A binder to this site on the pyruvate kinase C-terminal domain-containing protein faced a mixed chemical problem. Nonpolar side chains on a strand and a neighbouring helix offered surface to bury, but they lay among charged groups and backbone atoms that are costly to strip of water without a new partner.

Target sequence: MNRLIMAAESNGGPVIELRRGRSVTAQEAVSRAAVLLARDLGARAIAAHTTRGLTARFIAAGREPIPLLAFTPHSEIRSQLSLTWGCETFVVAETSDTDEMVRQVDHAMIAAGRGKIGDLVVIVAGMPAGRAGNSNTLRVHRLGEPVGQ

Starting nanobody sequence: QVQLVESGGGLVQAGGSLRLSCAASGRTSSLVAMGWFRQAPGKEREFVAAIEWDGGSTYYADSVKGRFTISRDNAKNTVYLQMNSLKPEDTAVYYCAALIFKLDGISGAGFYAYWGQGTQVTVSS

In silico complex, binder last:
Amino acid sequence: MNRLIMAAESNGGPVIELRRGRSVTAQEAVSRAAVLLARDLGARAIAAHTTRGLTARFIAAGREPIPLLAFTPHSEIRSQLSLTWGCETFVVAETSDTDEMVRQVDHAMIAAGRGKIGDLVVIVAGMPAGRAGNSNTLRVHRLGEPVGQ
Amino acid sequence: QVQLVESGGGLVQAGGSLRLSCAASGRTSSLVAMGWFRQAPGKEREFVAAIEWDGGSTYYADSVKGRFTISRDNAKNTVYLQMNSLKPEDTAVYYCAALIFKLDGISGAGFYAYWGQGTQVTVSS
């Protein structure tokens, strides 16, 4: 197996291959990174801002003890996410603006008593098919801090 | 970041009708619902009616079903409460409220982010 050796050599730039030869989607990778980040930072929760619940499914499958909160514009999937994955699901207005996604999480968590001003939350914005922008984004937010404006 | 202004309150005889209006301004694209609560003296604020911003689903307290109708005009960001067959027990300050997220339904006052100043409705016998 010489691929690991090549990865070690070329970076100024080694080329890093996916471990064990598995395909890893960006959404899966970002979800795993969110769990690690939330644990390392002592975050109050992971907030998955998702249209169809796919990002929340990847995070929930990791069995992380940190609370998982799902945020979706679609009330019809709320029951499925709550029952299937054990996460609390917030219905919020649809938006493609990531700053607005963070504001939605900030306000909802504080108003629902799921966090306090000063707490950290790791926000994963799962990109639904058909929306512009990157497939997934990851953001650390301190509750109560102004967002982008 | 959302301002709510009620109007249309007043004095009416039992059996009469009133129409309340609530105009929303500011960041109204953040709303998922708007609704009405009321508070009689010495009582807790209670849910009256709400309407979802998308889809227009409506919700009513049992005490007002069949008598009150909530509706909205999205072009004006305005919600209306048509109150028919009013009774003296409907006397209260009526508050417009706006919801930016939904978690456990629509009737819990503690989840509403924005509130109007209230308008008095008095139903005389």

All structures and outcomes described here were computed, and none was tested experimentally. Numbering runs sequentially along each chain and follows no antibody scheme.

The starting nanobody engaged mainly through its third complementarity-determining region (CDR3). Its Phe101 lay between Phe90 on the target strand and His107, Ala108, Ala111 and Ala112 on the helix, while its Lys102 paired with the backbone of target Val91. Binder Asp104 formed a salt bridge with target Arg78, and Val32, in CDR1, rested against target Val92 and Ala93. Each candidate was compared with its parent sequence, the best design up to that point.

## Candidate 1

With leucine 103 to phenylalanine and alanine 113 to lysine, both in CDR3, predicted binding outperformed that of the starting design. Leu103 had lain against target Phe90 and hydrogen-bonded through its backbone to target Arg78. Phe103 preserved these contacts and also reached target Glu88, Ala112 and Arg114, whereas Lys113 met target His107 as alanine had. Wider burial by the aromatic ring was a plausible cause, although neither mutation was tested alone. Both were carried forward.

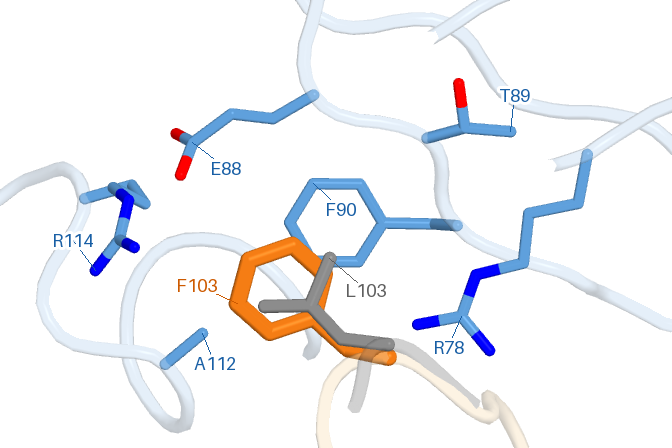
Leucine 103 to phenylalanine, with the old side chain in gray, the new one in orange, and target residues including Arg78, Phe90 and Arg114 in blue. The close-ups each come from a single predicted structure, whose polar contacts are dashed; the text counts only contacts that most of the models share.

## Candidate 2

Glycine 110 to tryptophan and phenylalanine 111 to valine, placed in the parent's CDR3, seemed highly unfavorable to modelled binding. Gly110 had only grazed target Ala111, while Phe111 had covered target Ala111 and Ala112 and made a backbone hydrogen bond to target His107. The candidate could not be placed reliably. A bulky indole may have crowded the loop, or valine may have left the helix uncovered.

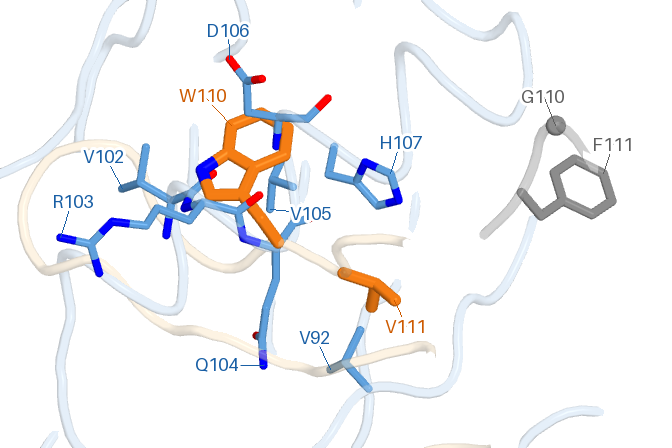
Glycine 110 to tryptophan and phenylalanine 111 to valine, overlaid on the parent's pose, with target residues including Arg103, Gln104 and His107.

## Candidate 3

As for phenylalanine 101 to tryptophan with phenylalanine 111 to leucine, the nanobody was predicted to bind far worse. Between them, the original rings had covered target Phe90 and the helix alanines, whose small side chains allow a flat ring to approach closely. No dependable complex emerged, and either enlarging one ring or removing the other could have spoiled that fit.

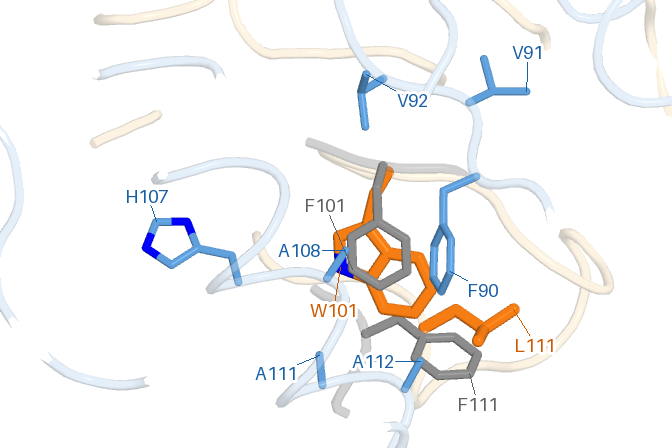
Phenylalanine 101 to tryptophan and phenylalanine 111 to leucine, with target residues including Phe90, His107, Ala111 and Ala112.

## Candidate 4

For glycine 105 to threonine, the computed strength of binding persisted at about the parent's level. Neither residue at this CDR3 position made lasting contact with the target, which may explain the tolerance. Binder Phe103 gained a contact with target Thr89 without evident benefit, and the parent sequence was retained.

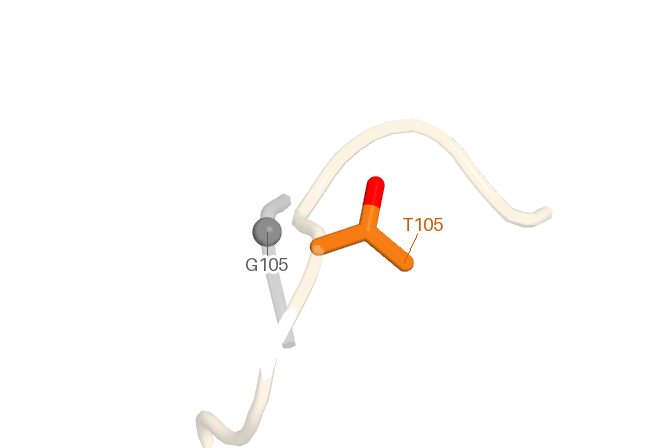
Glycine 105 to threonine, with no target residue near enough to be drawn.

## Candidate 5

Phenylalanine 101 to tryptophan with phenylalanine 103 to tyrosine greatly underperformed the parent sequence in predicted binding. Both phenylalanines had leaned on target Phe90, and the placement of their replacements was uncertain. Aromatic character alone appeared insufficient, perhaps because each new ring added bulk and a polar group that would need a partner once buried.

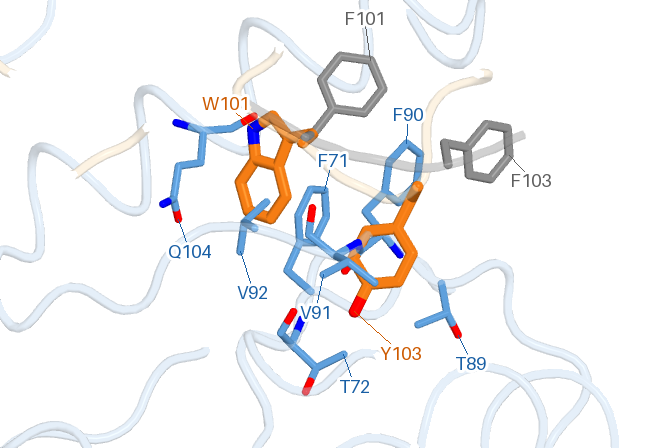
Phenylalanine 101 to tryptophan and phenylalanine 103 to tyrosine, overlaid on the parent's pose, with target residues including Thr89, Phe90 and Val91.

## Candidate 6

Phenylalanine 101 to leucine and lysine 102 to arginine together appeared very unfavorable to computed binding. In the parent, Phe101 had bridged strand and helix while Lys102 lay along target Val91; the candidate had no well-defined position. Since arginine can make the same backbone hydrogen bond as lysine, loss of the ring was the likelier cause, though it was not isolated.

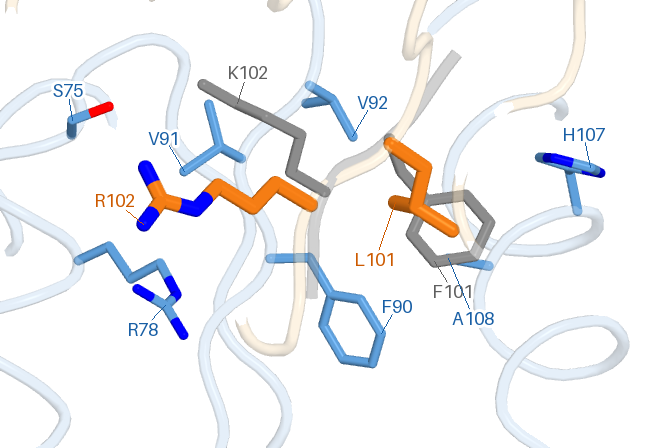
Phenylalanine 101 to leucine and lysine 102 to arginine, with target residues including Phe90, Val91 and His107.

## Candidate 7

With valine 32 to phenylalanine alone, the nanobody ended up binding far worse in the prediction. This CDR1 valine had fitted against target Val92 and Ala93, at the end of the strand. Its replacement left no credible binding geometry, suggesting that a large ring could not occupy the space of a short, branched side chain.

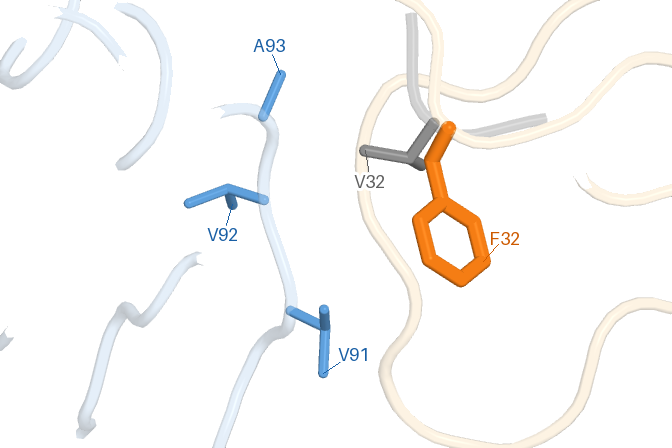
Valine 32 to phenylalanine, with target Val91, Val92 and Ala93.

## Candidate 8

For serine 30 to glycine with phenylalanine 101 to arginine, the expected strength of binding shrank sharply. Ser30, in CDR1, had merely brushed target Ala93 and Glu100, whereas Phe101 had occupied a largely nonpolar patch. The new contacts could not be established. Burying a charge there would probably be costly, although glycine may also have loosened CDR1.

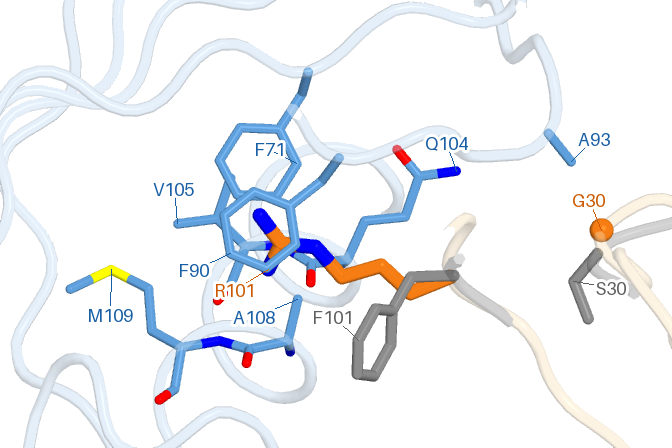
Serine 30 to glycine and phenylalanine 101 to arginine, overlaid on the parent's pose, with target residues including Phe90, Ala93 and Ala108.

## Candidate 9

With arginine 27 to glutamine and phenylalanine 101 to isoleucine, modelled binding fell far short of the parent's. Arg27, in CDR1, had formed a salt bridge with target Glu100 while lying near the like charge of target Arg103, so glutamine would remove both an attraction and a repulsion. Isoleucine kept position 101 nonpolar but lacked a flat face for target Phe90. Without a trustworthy complex or single mutants, these effects were inseparable.

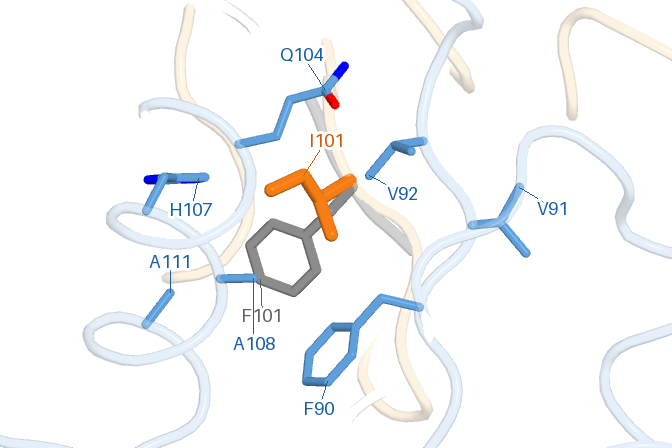
Phenylalanine 101 to isoleucine, with target residues including Phe90, His107 and Ala108.

## Candidate 10

Isoleucine 106 to leucine, when placed in the parent sequence, seemed favorable to predicted binding. Neither side chain at this CDR3 position touched the target consistently, so the contacts did not explain the gain. Moving the branch point away from the backbone may have eased the loop's conformation. The mutation was carried forward.

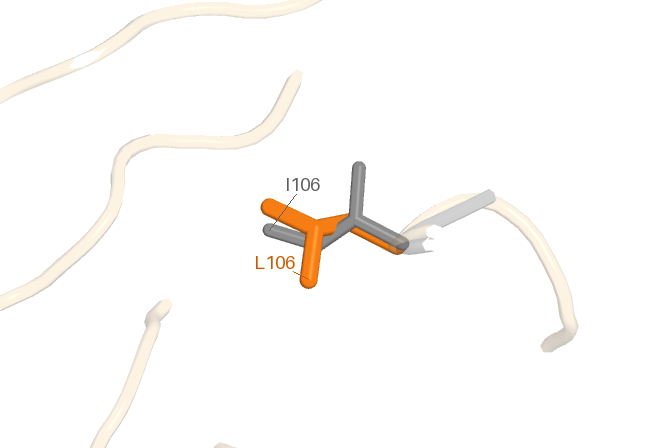
Isoleucine 106 to leucine, with no target residue near enough to be drawn.

## Candidate 11

As for phenylalanine 103 to leucine with tyrosine 112 to glycine, the nanobody was expected to bind far worse. No reliable arrangement was found. The reversion removed the ring that had reached target Glu88, Ala112 and Arg114, yet leucine had been compatible with the starting interface. Binder Tyr112, despite lacking steady target contact, may therefore have helped to support CDR3.

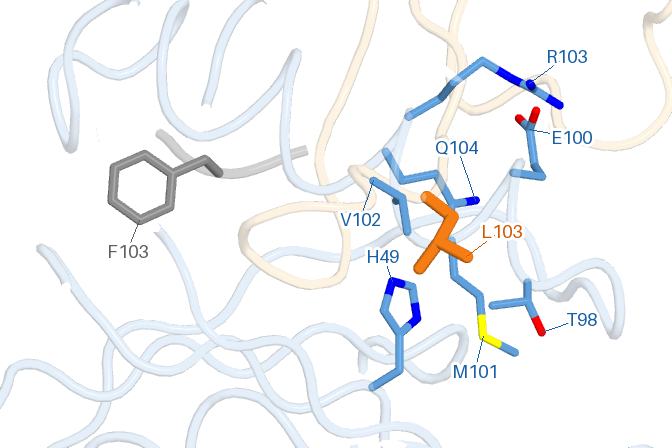
Phenylalanine 103 to leucine, overlaid on the parent's pose, with target residues including Glu100, Arg103 and Gln104.

## Candidate 12

For phenylalanine 101 to tyrosine with phenylalanine 103 to isoleucine, computed binding strength dropped steeply. The parent's rings had met around target Phe90, but the candidate's placement was unresolved. A hydroxyl may have been poorly accommodated near the helix alanines, or isoleucine may have covered too little of the strand.

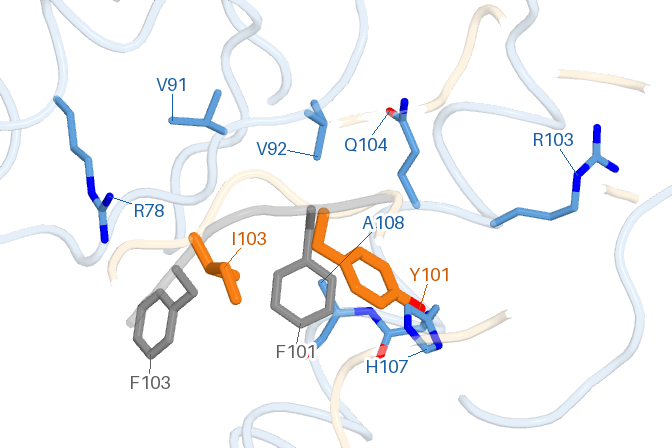
Phenylalanine 101 to tyrosine and phenylalanine 103 to isoleucine, overlaid on the parent's pose, with target residues including Arg78, Val91 and His107.

## Candidate 13

Serine 30 to threonine with valine 32 to alanine underperformed the parent sequence by a wide margin in predicted binding. The complex became too uncertain to interpret. Because Ser30 had been peripheral, weaker packing of position 32 against target Val92 and Ala93 was the simpler explanation. Taken with candidate 7, this suggested a narrow size preference, though threonine could have contributed.

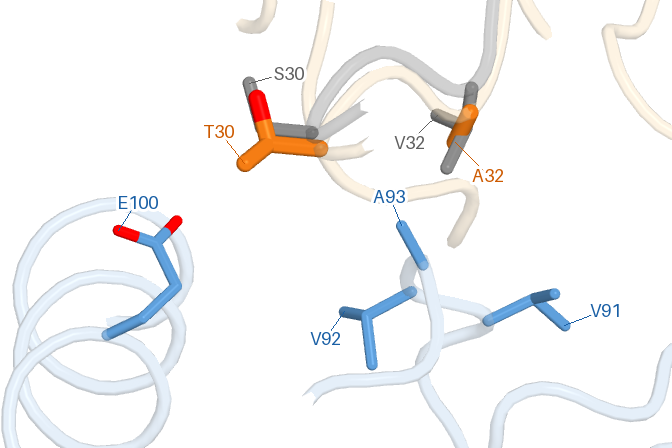
Serine 30 to threonine and valine 32 to alanine, with target Val91, Val92, Ala93 and Glu100.

## Candidate 14

Phenylalanine 101 to tyrosine and phenylalanine 103 to alanine seemed strongly unfavorable to modelled binding. Again no settled geometry emerged. A methyl group could hardly replace a ring that had extended from target Glu88 to Arg114, but the tyrosine shared with candidate 12 might equally have accounted for both losses.

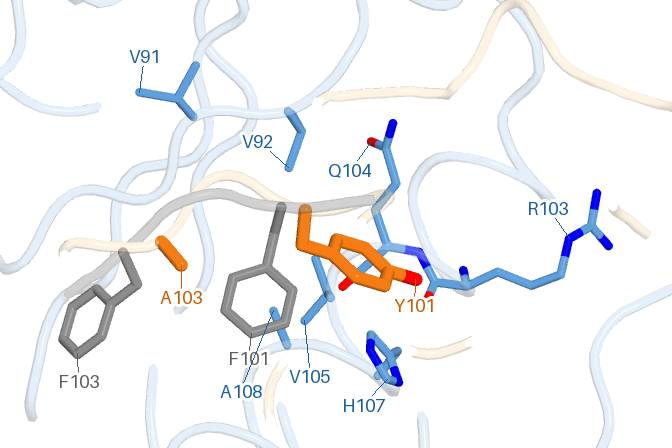
Phenylalanine 101 to tyrosine and phenylalanine 103 to alanine, overlaid on the parent's pose, with target residues including Val91, His107 and Ala108.

## Candidate 15

With lysine 102 to tyrosine and phenylalanine 111 to tyrosine, the nanobody was predicted to bind about as well as before. Tyr102 kept the packing and backbone hydrogen bond with target Val91, consistent with a mainly backbone role. Tyr111 stayed on target Ala112 but lost the contacts with target His107 and Ala111. Elsewhere, binder Glu52 and Asp54 gained hydrogen bonds to target Ser75, binder Val32 reached target Val91, and binder Arg27 no longer lay near target Arg103. Gains and losses may have cancelled, and the parent sequence was retained.

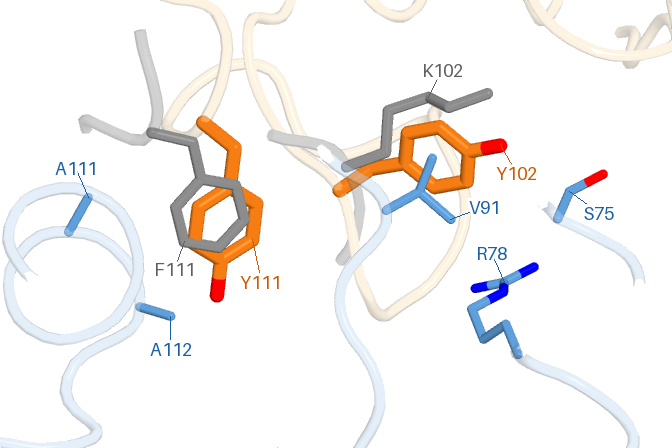
Lysine 102 to tyrosine and phenylalanine 111 to tyrosine, with target residues including Ser75, Val91 and Ala112.

## Candidate 16

For glycine 105 to threonine with phenylalanine 111 to tyrosine, the predicted strength of binding grew. Thr105 made no persistent target contact, while Tyr111, like phenylalanine, covered target Ala111 and Ala112 and hydrogen-bonded through its backbone to target His107. Binder Phe103 also touched target Thr89, as in candidate 4. Each mutation had earlier appeared in a neutral candidate, and the contacts did not clearly explain their joint benefit. Both were kept.

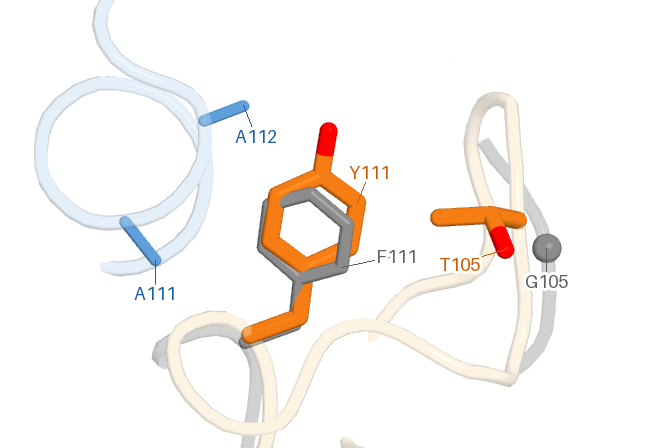
Glycine 105 to threonine and phenylalanine 111 to tyrosine, with target Ala111 and Ala112.

## What the predictions favored

Candidate 16 was the best design overall, with predicted binding far better than at the start. It carried leucine 103 to phenylalanine, glycine 105 to threonine, isoleucine 106 to leucine, phenylalanine 111 to tyrosine and alanine 113 to lysine.

Final sequence: QVQLVESGGGLVQAGGSLRLSCAASGRTSSLVAMGWFRQAPGKEREFVAAIEWDGGSTYYADSVKGRFTISRDNAKNTVYLQMNSLKPEDTAVYYCAALIFKFDTLSGAGYYKYWGQGTQVTVSS

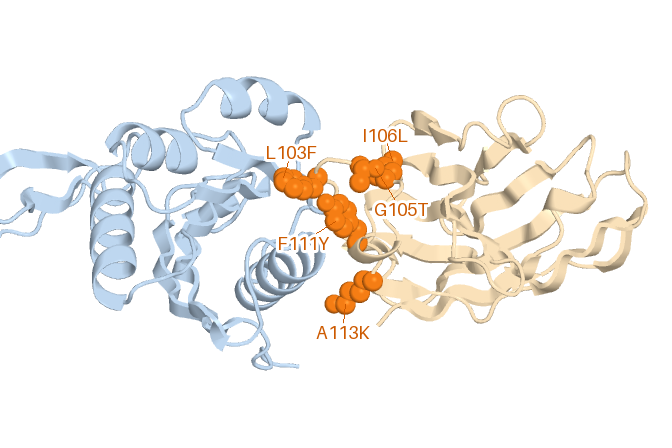
The final complex, with the target in pale blue, the binder in pale orange, and side chains that differ from the start as orange spheres.

The predictions favored an aromatic CDR3 spanning the target's strand and helix: phenylalanine at binder positions 101 and 103 around target Phe90, and tyrosine or phenylalanine at 111 over the helix alanines. Binder position 102 supplied backbone pairing with target Val91 as either lysine or tyrosine, binder Ile100 and Lys113 lay against target His107, and a compact valine suited position 32. Leucine was preferred at binder position 106, even without steady contact.

The changes to avoid in the binder were resizing Val32, replacing Phe101 or Phe103, and removing the ring at 111 or possibly 112. Of these, only the enlargement of Val32 was tested alone, so the other warnings rested on paired mutations. Within that limit, the modelled site favored closely fitting nonpolar side chains over added bulk or buried charge.